# Nanobody mutations against an Actinomycetes 8-oxo-dGTP diphosphatase

The target was 8-oxo-dGTP diphosphatase from Actinomycetes.

Target sequence: MYRWHAPPPRLDIRRLRPRATRVWEAPLVSPIKQFEVVGAVIVADGLVLCAQRGPMGSLAGMWEFPGGKIEPGETPRAALEREISEELRCVVSVRDQVATTRHEYPFGIVTLTTFYCDLLDGTPTLTEHAEVRWLPPGELRGLDWAPADIPAVEKISADLVA

Starting nanobody: EVQLQESGGGLVQAGGSLRLSCAASGRTSSIDVMGWFRQAPGKEREFVAEIEMSDGSTYYADSVKGRFTISRDNAKNTVYLQMNSLKPEDTAVYYCAALARLGRLSMYWGQGTQVTVSS

The two are predicted to dock like this:
Amino acid sequence: MYRWHAPPPRLDIRRLRPRATRVWEAPLVSPIKQFEVVGAVIVADGLVLCAQRGPMGSLAGMWEFPGGKIEPGETPRAALEREISEELRCVVSVRDQVATTRHEYPFGIVTLTTFYCDLLDGTPTLTEHAEVRWLPPGELRGLDWAPADIPAVEKISADLVA
Amino acid sequence: EVQLQESGGGLVQAGGSLRLSCAASGRTSSIDVMGWFRQAPGKEREFVAEIEMSDGSTYYADSVKGRFTISRDNAKNTVYLQMNSLKPEDTAVYYCAALARLGRLSMYWGQGTQVTVSS
Repeated sequence: MYRWHAPPPRLDIRRLRPRATRVWEAPLVSPIKQFEVVGAVIVADGLVLCAQRGPMGSLAGMWEFPGGKIEPGETPRAALEREISEELRCVVSVRDQVATTRHEYPFGIVTLTTFYCDLLDGTPTLTEHAEVRWLPPGELRGLDWAPADIPAVEKISADLVA
Repeated sequence: EVQLQESGGGLVQAGGSLRLSCAASGRTSSIDVMGWFRQAPGKEREFVAEIEMSDGSTYYADSVKGRFTISRDNAKNTVYLQMNSLKPEDTAVYYCAALARLGRLSMYWGQGTQVTVSS
């Protein structure tokens, strides 16, 4: 798997499982499941909010920009506002897009679209993530990012590290 | 988080049947898909069956079609794998899996239940 700025290899005994058999059949091509996901690059006081995934699921303990799946009938921006309110109990204003990244996971293809966000109200409160951390843009590469988030981290570094 | 607990494994003679259960707990309303994988000694873990929690659509590996049936009881947050016409090559540890909308998407695994099919 792609690792941008790898620390020593982690032995991840929770290796990802093969995708559903329908992915391997000719008419339904490789990916059976496709997911549209949004992520918030929340910037406050020159720092970027980073969120650590929980200890029990896939990509456990890796870092990501908080967000979630776009539900039927939602715009990407509305989905992101909803997800941040639910997960961190904050109000954000969604600004310019950072990146769109397609990544193939064993459970399906995730298309992650990230947006810069301003924090309008509230202090991030953990509900699902193991940890949140505010970091300067120049320090983002020090975290063990989920694969789909890495292109966004590169873009943020180019945009904000002056 | 989501926790998954398998049960129902055991020893059965070829041609016999077993029913596996997987009970989900925790944030179960976030689960989109549940399914079963298996791993035989010395082999990679492979897909067996899955069910979409929204509409009940099912999918099966070719090796089990017509013999295995996945079903659900949403009131109990439980899925079942009915395994009929079992063959010695079905011998494996069977793992329950769930794909949940926690964080940006997370896949969860049970600890597995042993199924042994004797000749």

Nothing was measured in the lab: every structure was modelled, and every outcome is a computed prediction.

Round 1. R104A removed a CDR3 arginine that formed salt bridges with the target's Glu64 and Asp149 and lay against Val37, Gly67, Gly68 and Leu112. Predicted binding was sharply reduced, and the starting design remained the current lead. The variant could not be placed reliably on the target, which suggests that the long, positive side chain anchored the loop to the two acids.

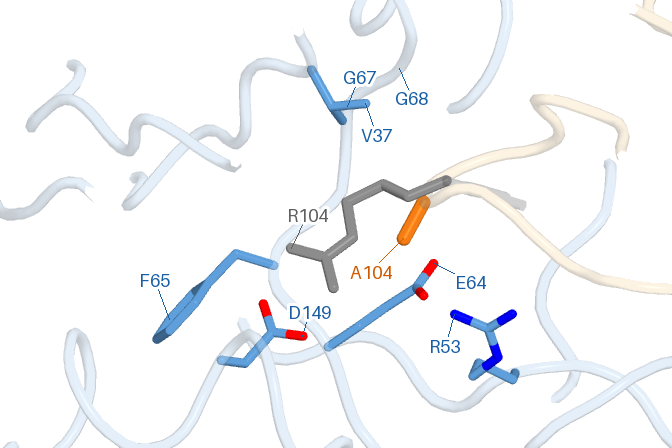
R104A, with the old side chain in gray, the new one in orange and target residues, including Glu64 and Asp149, in blue. Here and below, any dashes link polar atoms that lie close in one sampled model; the text goes by what most predictions agree on, which may be fewer bonds.

Round 2. R27Q/L99K/R104L replaced the binder's Arg104 along with Arg27, which hydrogen-bonded to the backbone of target Thr127, and Leu99, which rested on target Phe35 and Phe107. The variant scored far below the lead. No dependable binding mode emerged. Losing Arg104 could account for that alone, so the other two mutations could not be judged.

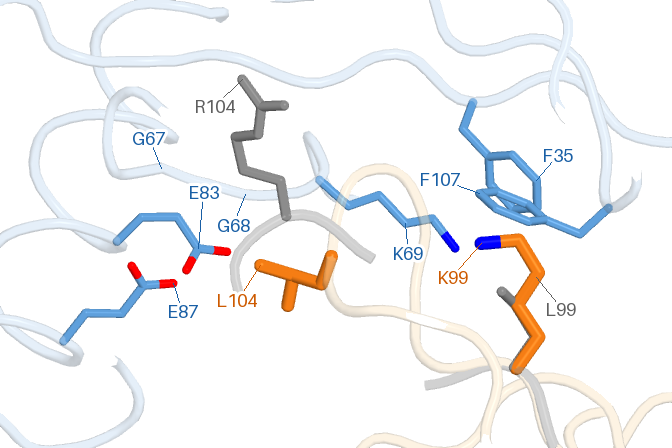
R104L and L99K laid onto the earlier design's pose, with target Phe35, Gly67, Lys69 and Phe107.

Round 3. R101W changed a CDR3 arginine that only grazed target Glu71. Predicted binding improved, and the variant became the current lead. Trp101 lay against the target's Phe35, Val37 and Lys69, where a broad, uncharged ring probably suited the hydrophobic side chains and the lysine's aliphatic stem. The binder shifted, gaining a backbone hydrogen bond from Arg104 to target Gly67 but losing the salt bridge from Asp32 to target Lys69.

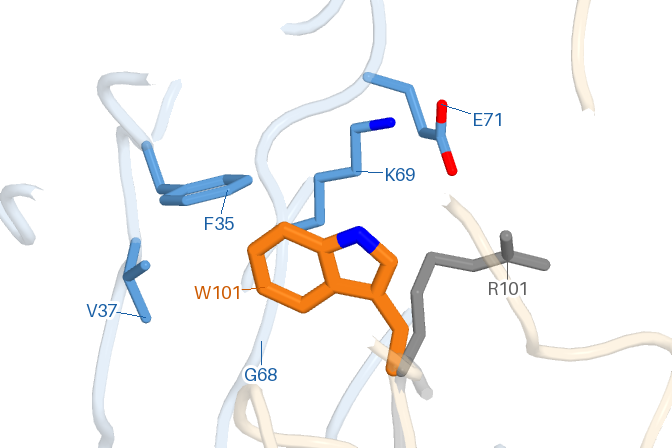
R101W beside target Phe35, Val37, Lys69 and Glu71.

Round 4. D32E/L99A/L102I altered Asp32 in CDR1, now only brushing target Phe35 and Lys69, and two CDR3 leucines: Leu99 on target Phe35 and Phe107, and Leu102 at the edge of target Glu128. This design was predicted to bind better and took over as the lead. In a shifted pose, Glu32 formed salt bridges with target Lys33 and Lys69 and touched Phe35, plausibly through its extra reach. Ala99 met target Tyr105 and Phe107, Ile102 met target Glu128, and the binder's Val33 and Phe37 also settled against Phe107. This round alone could not divide the credit.

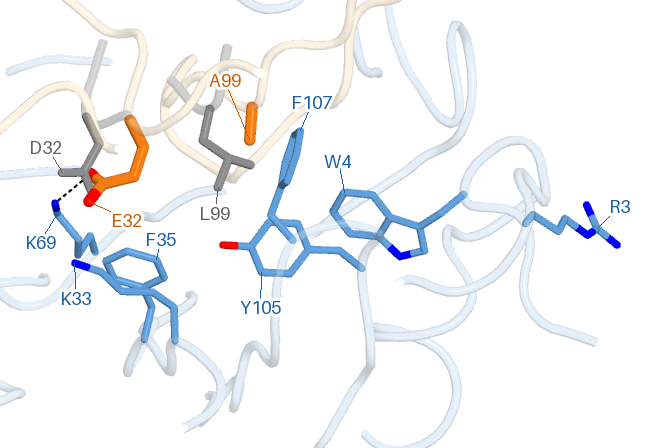
L99A and D32E with target Lys33, Phe35, Lys69, Tyr105 and Phe107.

Round 5. Y59H/A99D/Y108P changed CDR2 Tyr59, which touched target Ser30, Ala99 on target Tyr105 and Phe107, and CDR3 Tyr108 on target Met56 and Gly57. Predicted binding was greatly reduced. The binder took a different pose, with Asp99 on target Met56 and no lasting contact from His59 or Pro108. A charge beside aromatic rings and a proline in the loop were both plausible causes.

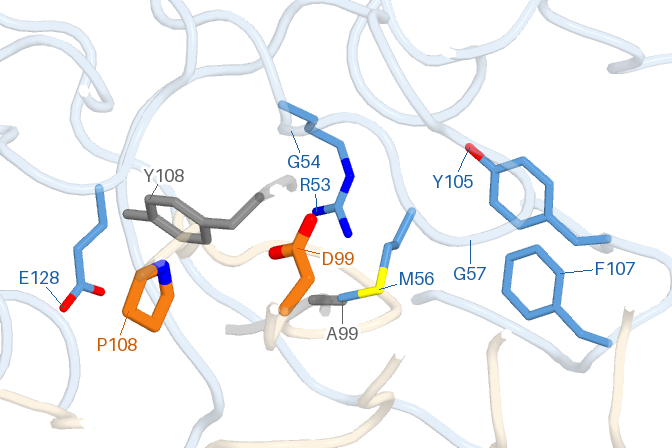
A99D and Y108P with target Met56, Gly57, Tyr105 and Phe107.

Round 6. Y59V/A97S/G103Y replaced Tyr59 on target Ser30, Ala97 on target Phe107, and CDR3 Gly103, which skirted the target's Gly67, Gly68, Lys69, Glu83 and Glu87. The result fell far below the lead. Tyr103 reached target Glu128 and His129, but the binder shifted, and neither Val59 nor Ser97 held a contact. The glycine's site may have lacked room for a ring, though that mutation was not tested alone.

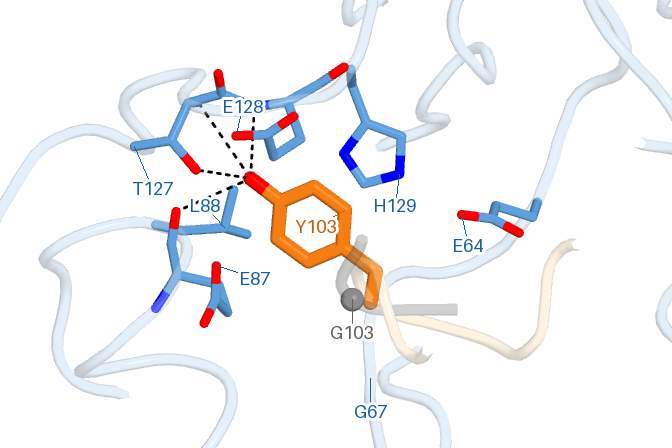
G103Y near target Gly67, Glu87, Glu128 and His129.

Round 7. W101I exchanged the tryptophan covering target Phe35, Val37 and Lys69 for a smaller, branched side chain. The mutant was predicted to bind much worse. Ile101 still met Phe35 and Lys69 but missed Val37, and as the pose moved, the binder's Phe37 and Glu50 left target Phe107. Hydrophobicity alone seemed insufficient without the breadth of the indole.

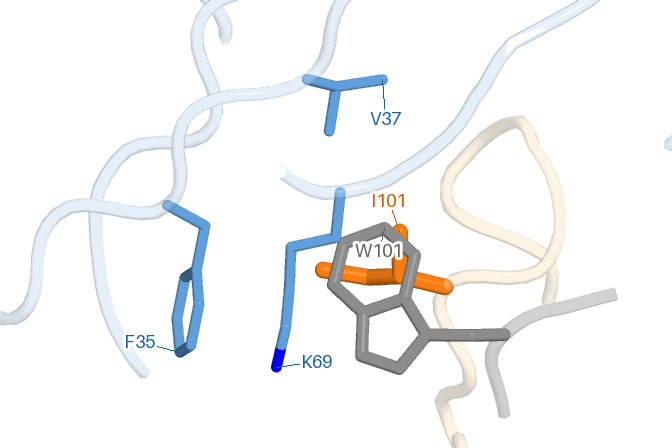
W101I against target Phe35, Val37 and Lys69.

Round 8. R104F put an aromatic ring in place of the arginine, which in the current lead paired with target Glu64 and Asp149 and hydrogen-bonded to the backbones of Phe65 and Gly67. Predicted binding dropped steeply. The model found no convincing placement, suggesting that bulk could not stand in for the guanidinium's charge and hydrogen bonds.

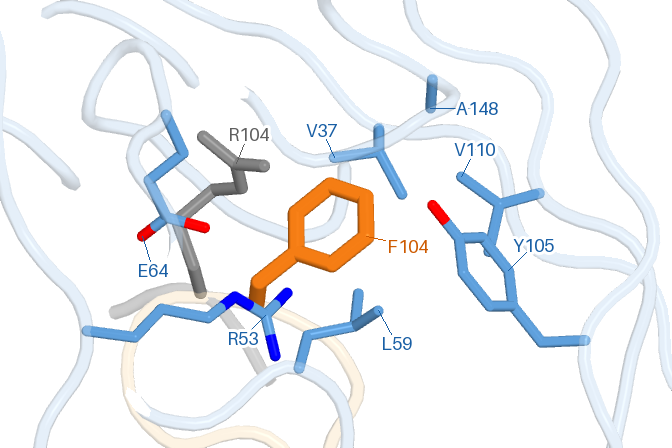
R104F with target Val37, Arg53, Glu64 and Tyr105.

Round 9. E32D reverted the CDR1 glutamate that bridged target Lys33 and Lys69 and touched Phe35. The revertant scored below the lead, so Glu32 stayed. The pose shifted, and Asp32 kept only the Lys69 salt bridge. Since the charge was the same, the extra methylene probably mattered by letting one carboxylate reach both lysines.

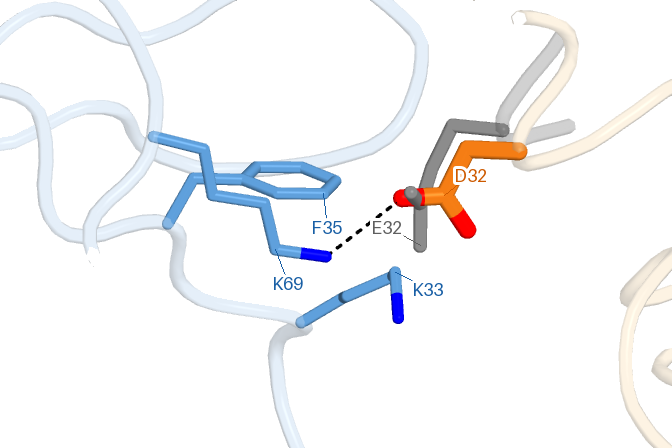
E32D beside target Lys33, Phe35 and Lys69.

Round 10. E50L/R104G/S106P changed CDR2 Glu50 on target Phe107, Arg104 at the target's acidic pair, and CDR3 Ser106, which hydrogen-bonded to target Arg53 and the Ser58 backbone. Predicted binding was severely reduced. In a different pose, Leu50 had no stable partner, while Gly104 and Pro106 made only glancing contacts. The missing arginine was the likeliest cause, although proline also removed the serine's hydrogen-bond donors.

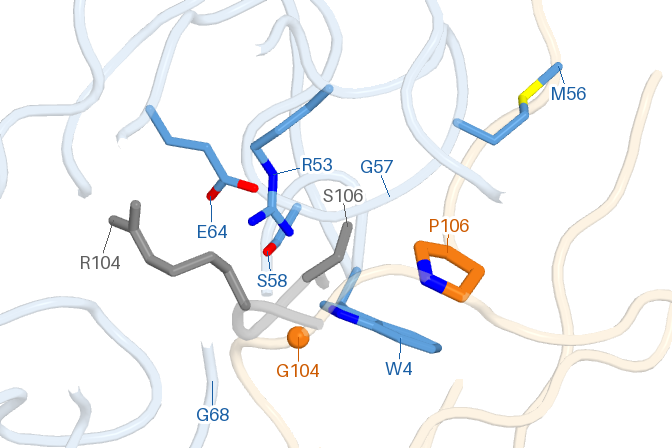
R104G and S106P with target Arg53, Met56, Ser58 and Glu64.

Round 11. G35Y/L105P/S106T altered CDR1 Gly35, marginally in contact with target Phe107, together with Leu105 and Ser106, both hydrogen-bonded to target Arg53. Leu105 also leaned on target Tyr105. The design scored far below the lead. Pro105 and Thr106 kept the Arg53 bonds, but Thr106 lacked the serine's bond to target Ser58, and Tyr35 only skimmed target Ser30 and Lys33. Added bulk or a stiffened loop may have caused the accompanying shift, which cost the binder's Glu32, Val33 and Phe37 some packing.

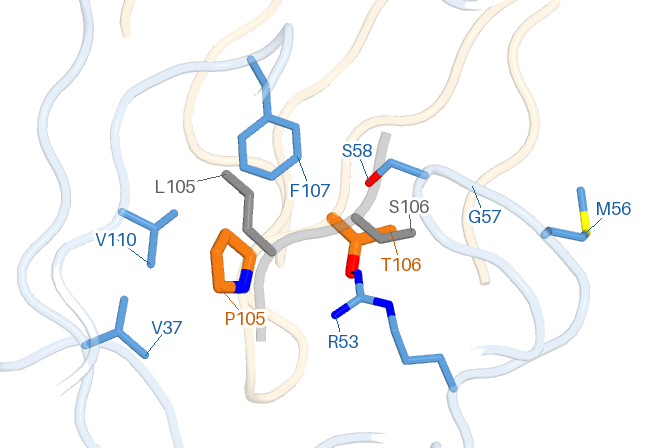
L105P and S106T among target Val37, Arg53, Gly57, Ser58 and Phe107.

Round 12. S106R swapped the small serine bonded to target Arg53 and Ser58 for a long cation. Predicted binding was reduced. The pose shifted, and Arg106 sat close to the like-charged Arg53 and formed a salt bridge with target Glu64, while the binder's Arg104 lost its own. The two binder arginines appeared to compete for that acid.

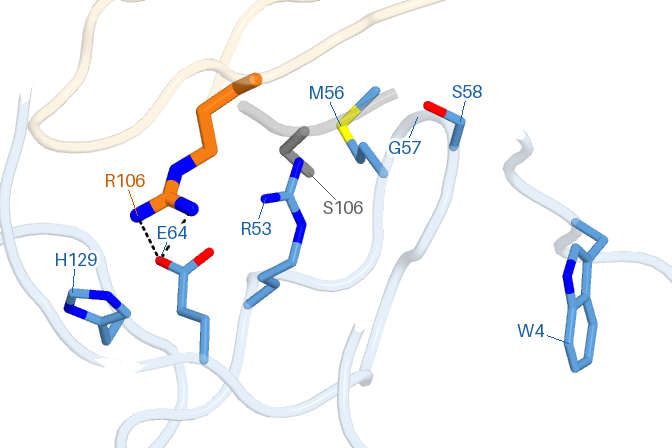
S106R near target Arg53, Ser58 and Glu64.

Round 13. R27K changed the CDR1 arginine that by now formed a salt bridge with target Glu128. Predicted binding was essentially unchanged, and the lead kept Arg27. Lys27 made the same bridge, so either positive side chain seemed adequate here.

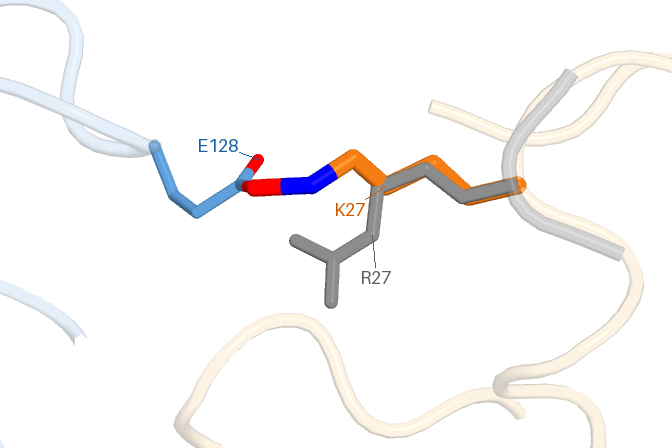
R27K beside target Glu128.

Round 14. R104L/L105F/S106R rewrote the CDR3 stretch that engaged the target's Glu64, Asp149, Tyr105, Arg53 and Ser58. The variant was predicted to bind far worse. Its placement was too uncertain to read contacts from, as with several earlier designs lacking Arg104, and the effect of Phe105 could not be separated out.

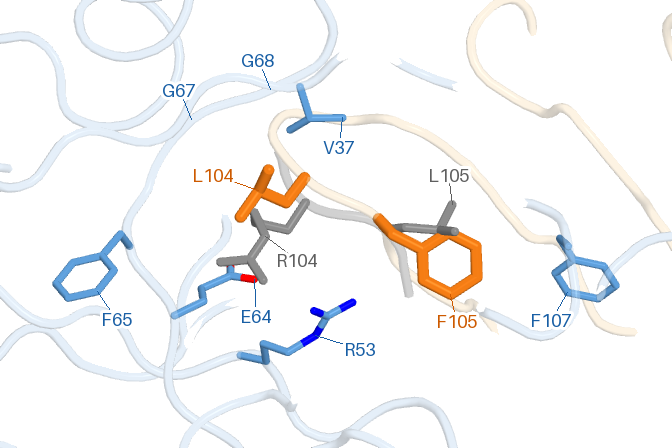
R104L and L105F with target Val37, Arg53, Glu64 and Phe107.

Round 15. R104I placed a branched hydrophobic residue where arginine paired with target Glu64 and Asp149. It scored far below the lead. Again no reliable complex was predicted, probably because isoleucine offered those carboxylates neither a countercharge nor side-chain hydrogen bonds.

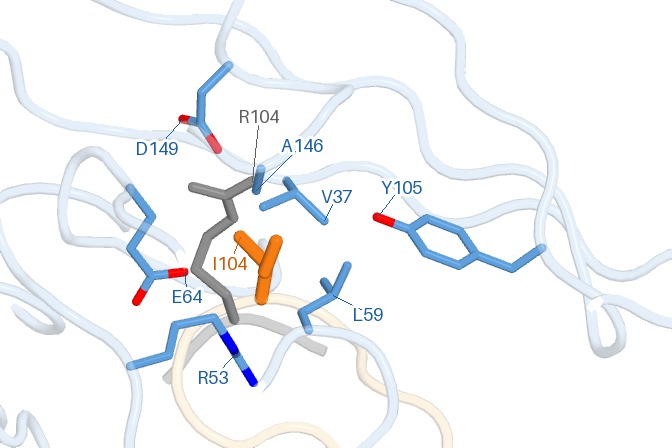
R104I with target Val37, Arg53, Glu64 and Asp149.

Round 16. E50P/Y59W/S106R changed Glu50 on target Phe107, Tyr59 on target Ser30, and Ser106 at target Arg53 and Ser58. The variant scored about level with the lead and was not carried forward. Pro50 still touched Phe107, and Trp59 covered target Pro31 as well as Ser30. Arg106 lay against Arg53, and Arg104 again lost its bridge to target Glu64. The CDR2 mutations may have offset the cost of S106R seen in round 12, but the contacts did not settle this.

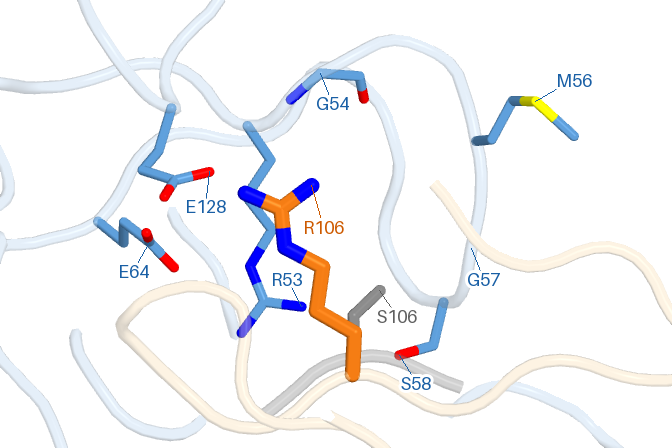
S106R with target Arg53, Met56, Ser58 and Glu64.

The best design was the lead from round 4, carrying D32E/L99A/R101W/L102I. It was predicted to bind far better than the start, with a confidently modelled interface.

Final sequence: EVQLQESGGGLVQAGGSLRLSCAASGRTSSIEVMGWFRQAPGKEREFVAEIEMSDGSTYYADSVKGRFTISRDNAKNTVYLQMNSLKPEDTAVYYCAAAAWIGRLSMYWGQGTQVTVSS

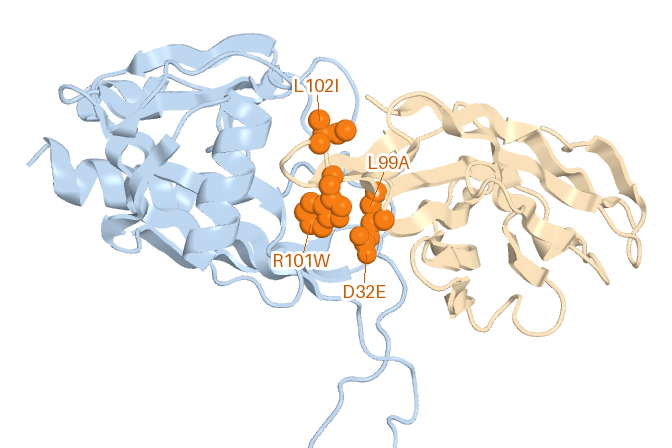
The final complex, with the target in pale blue, the binder in pale orange and the side chains that differ from the start as orange spheres.

The predictions favored a binder anchored by CDR3. Arg104 reached the target's Glu64 and Asp149, and every design with an uncharged residue there fared far worse. Position 101 did best with a broad aromatic ring over target Phe35, Val37 and Lys69. In CDR1, position 32 favored an acid long enough to span target Lys33 and Lys69, while position 27 accepted arginine or lysine opposite target Glu128.

The best model also surrounded target Phe107 with the binder's nonpolar Val33, Phe37, Ala97, Ala99 and Met107, and kept a small hydrogen-bonding serine at binder position 106 beside target Arg53. The predictions argued against removing Arg104, shrinking Trp101 or Glu32, or introducing Arg106 alone. They also disfavored charge at 99, bulk at 35 or 103, and proline at 105, 106 or 108, though those were seen only in combination with other mutations.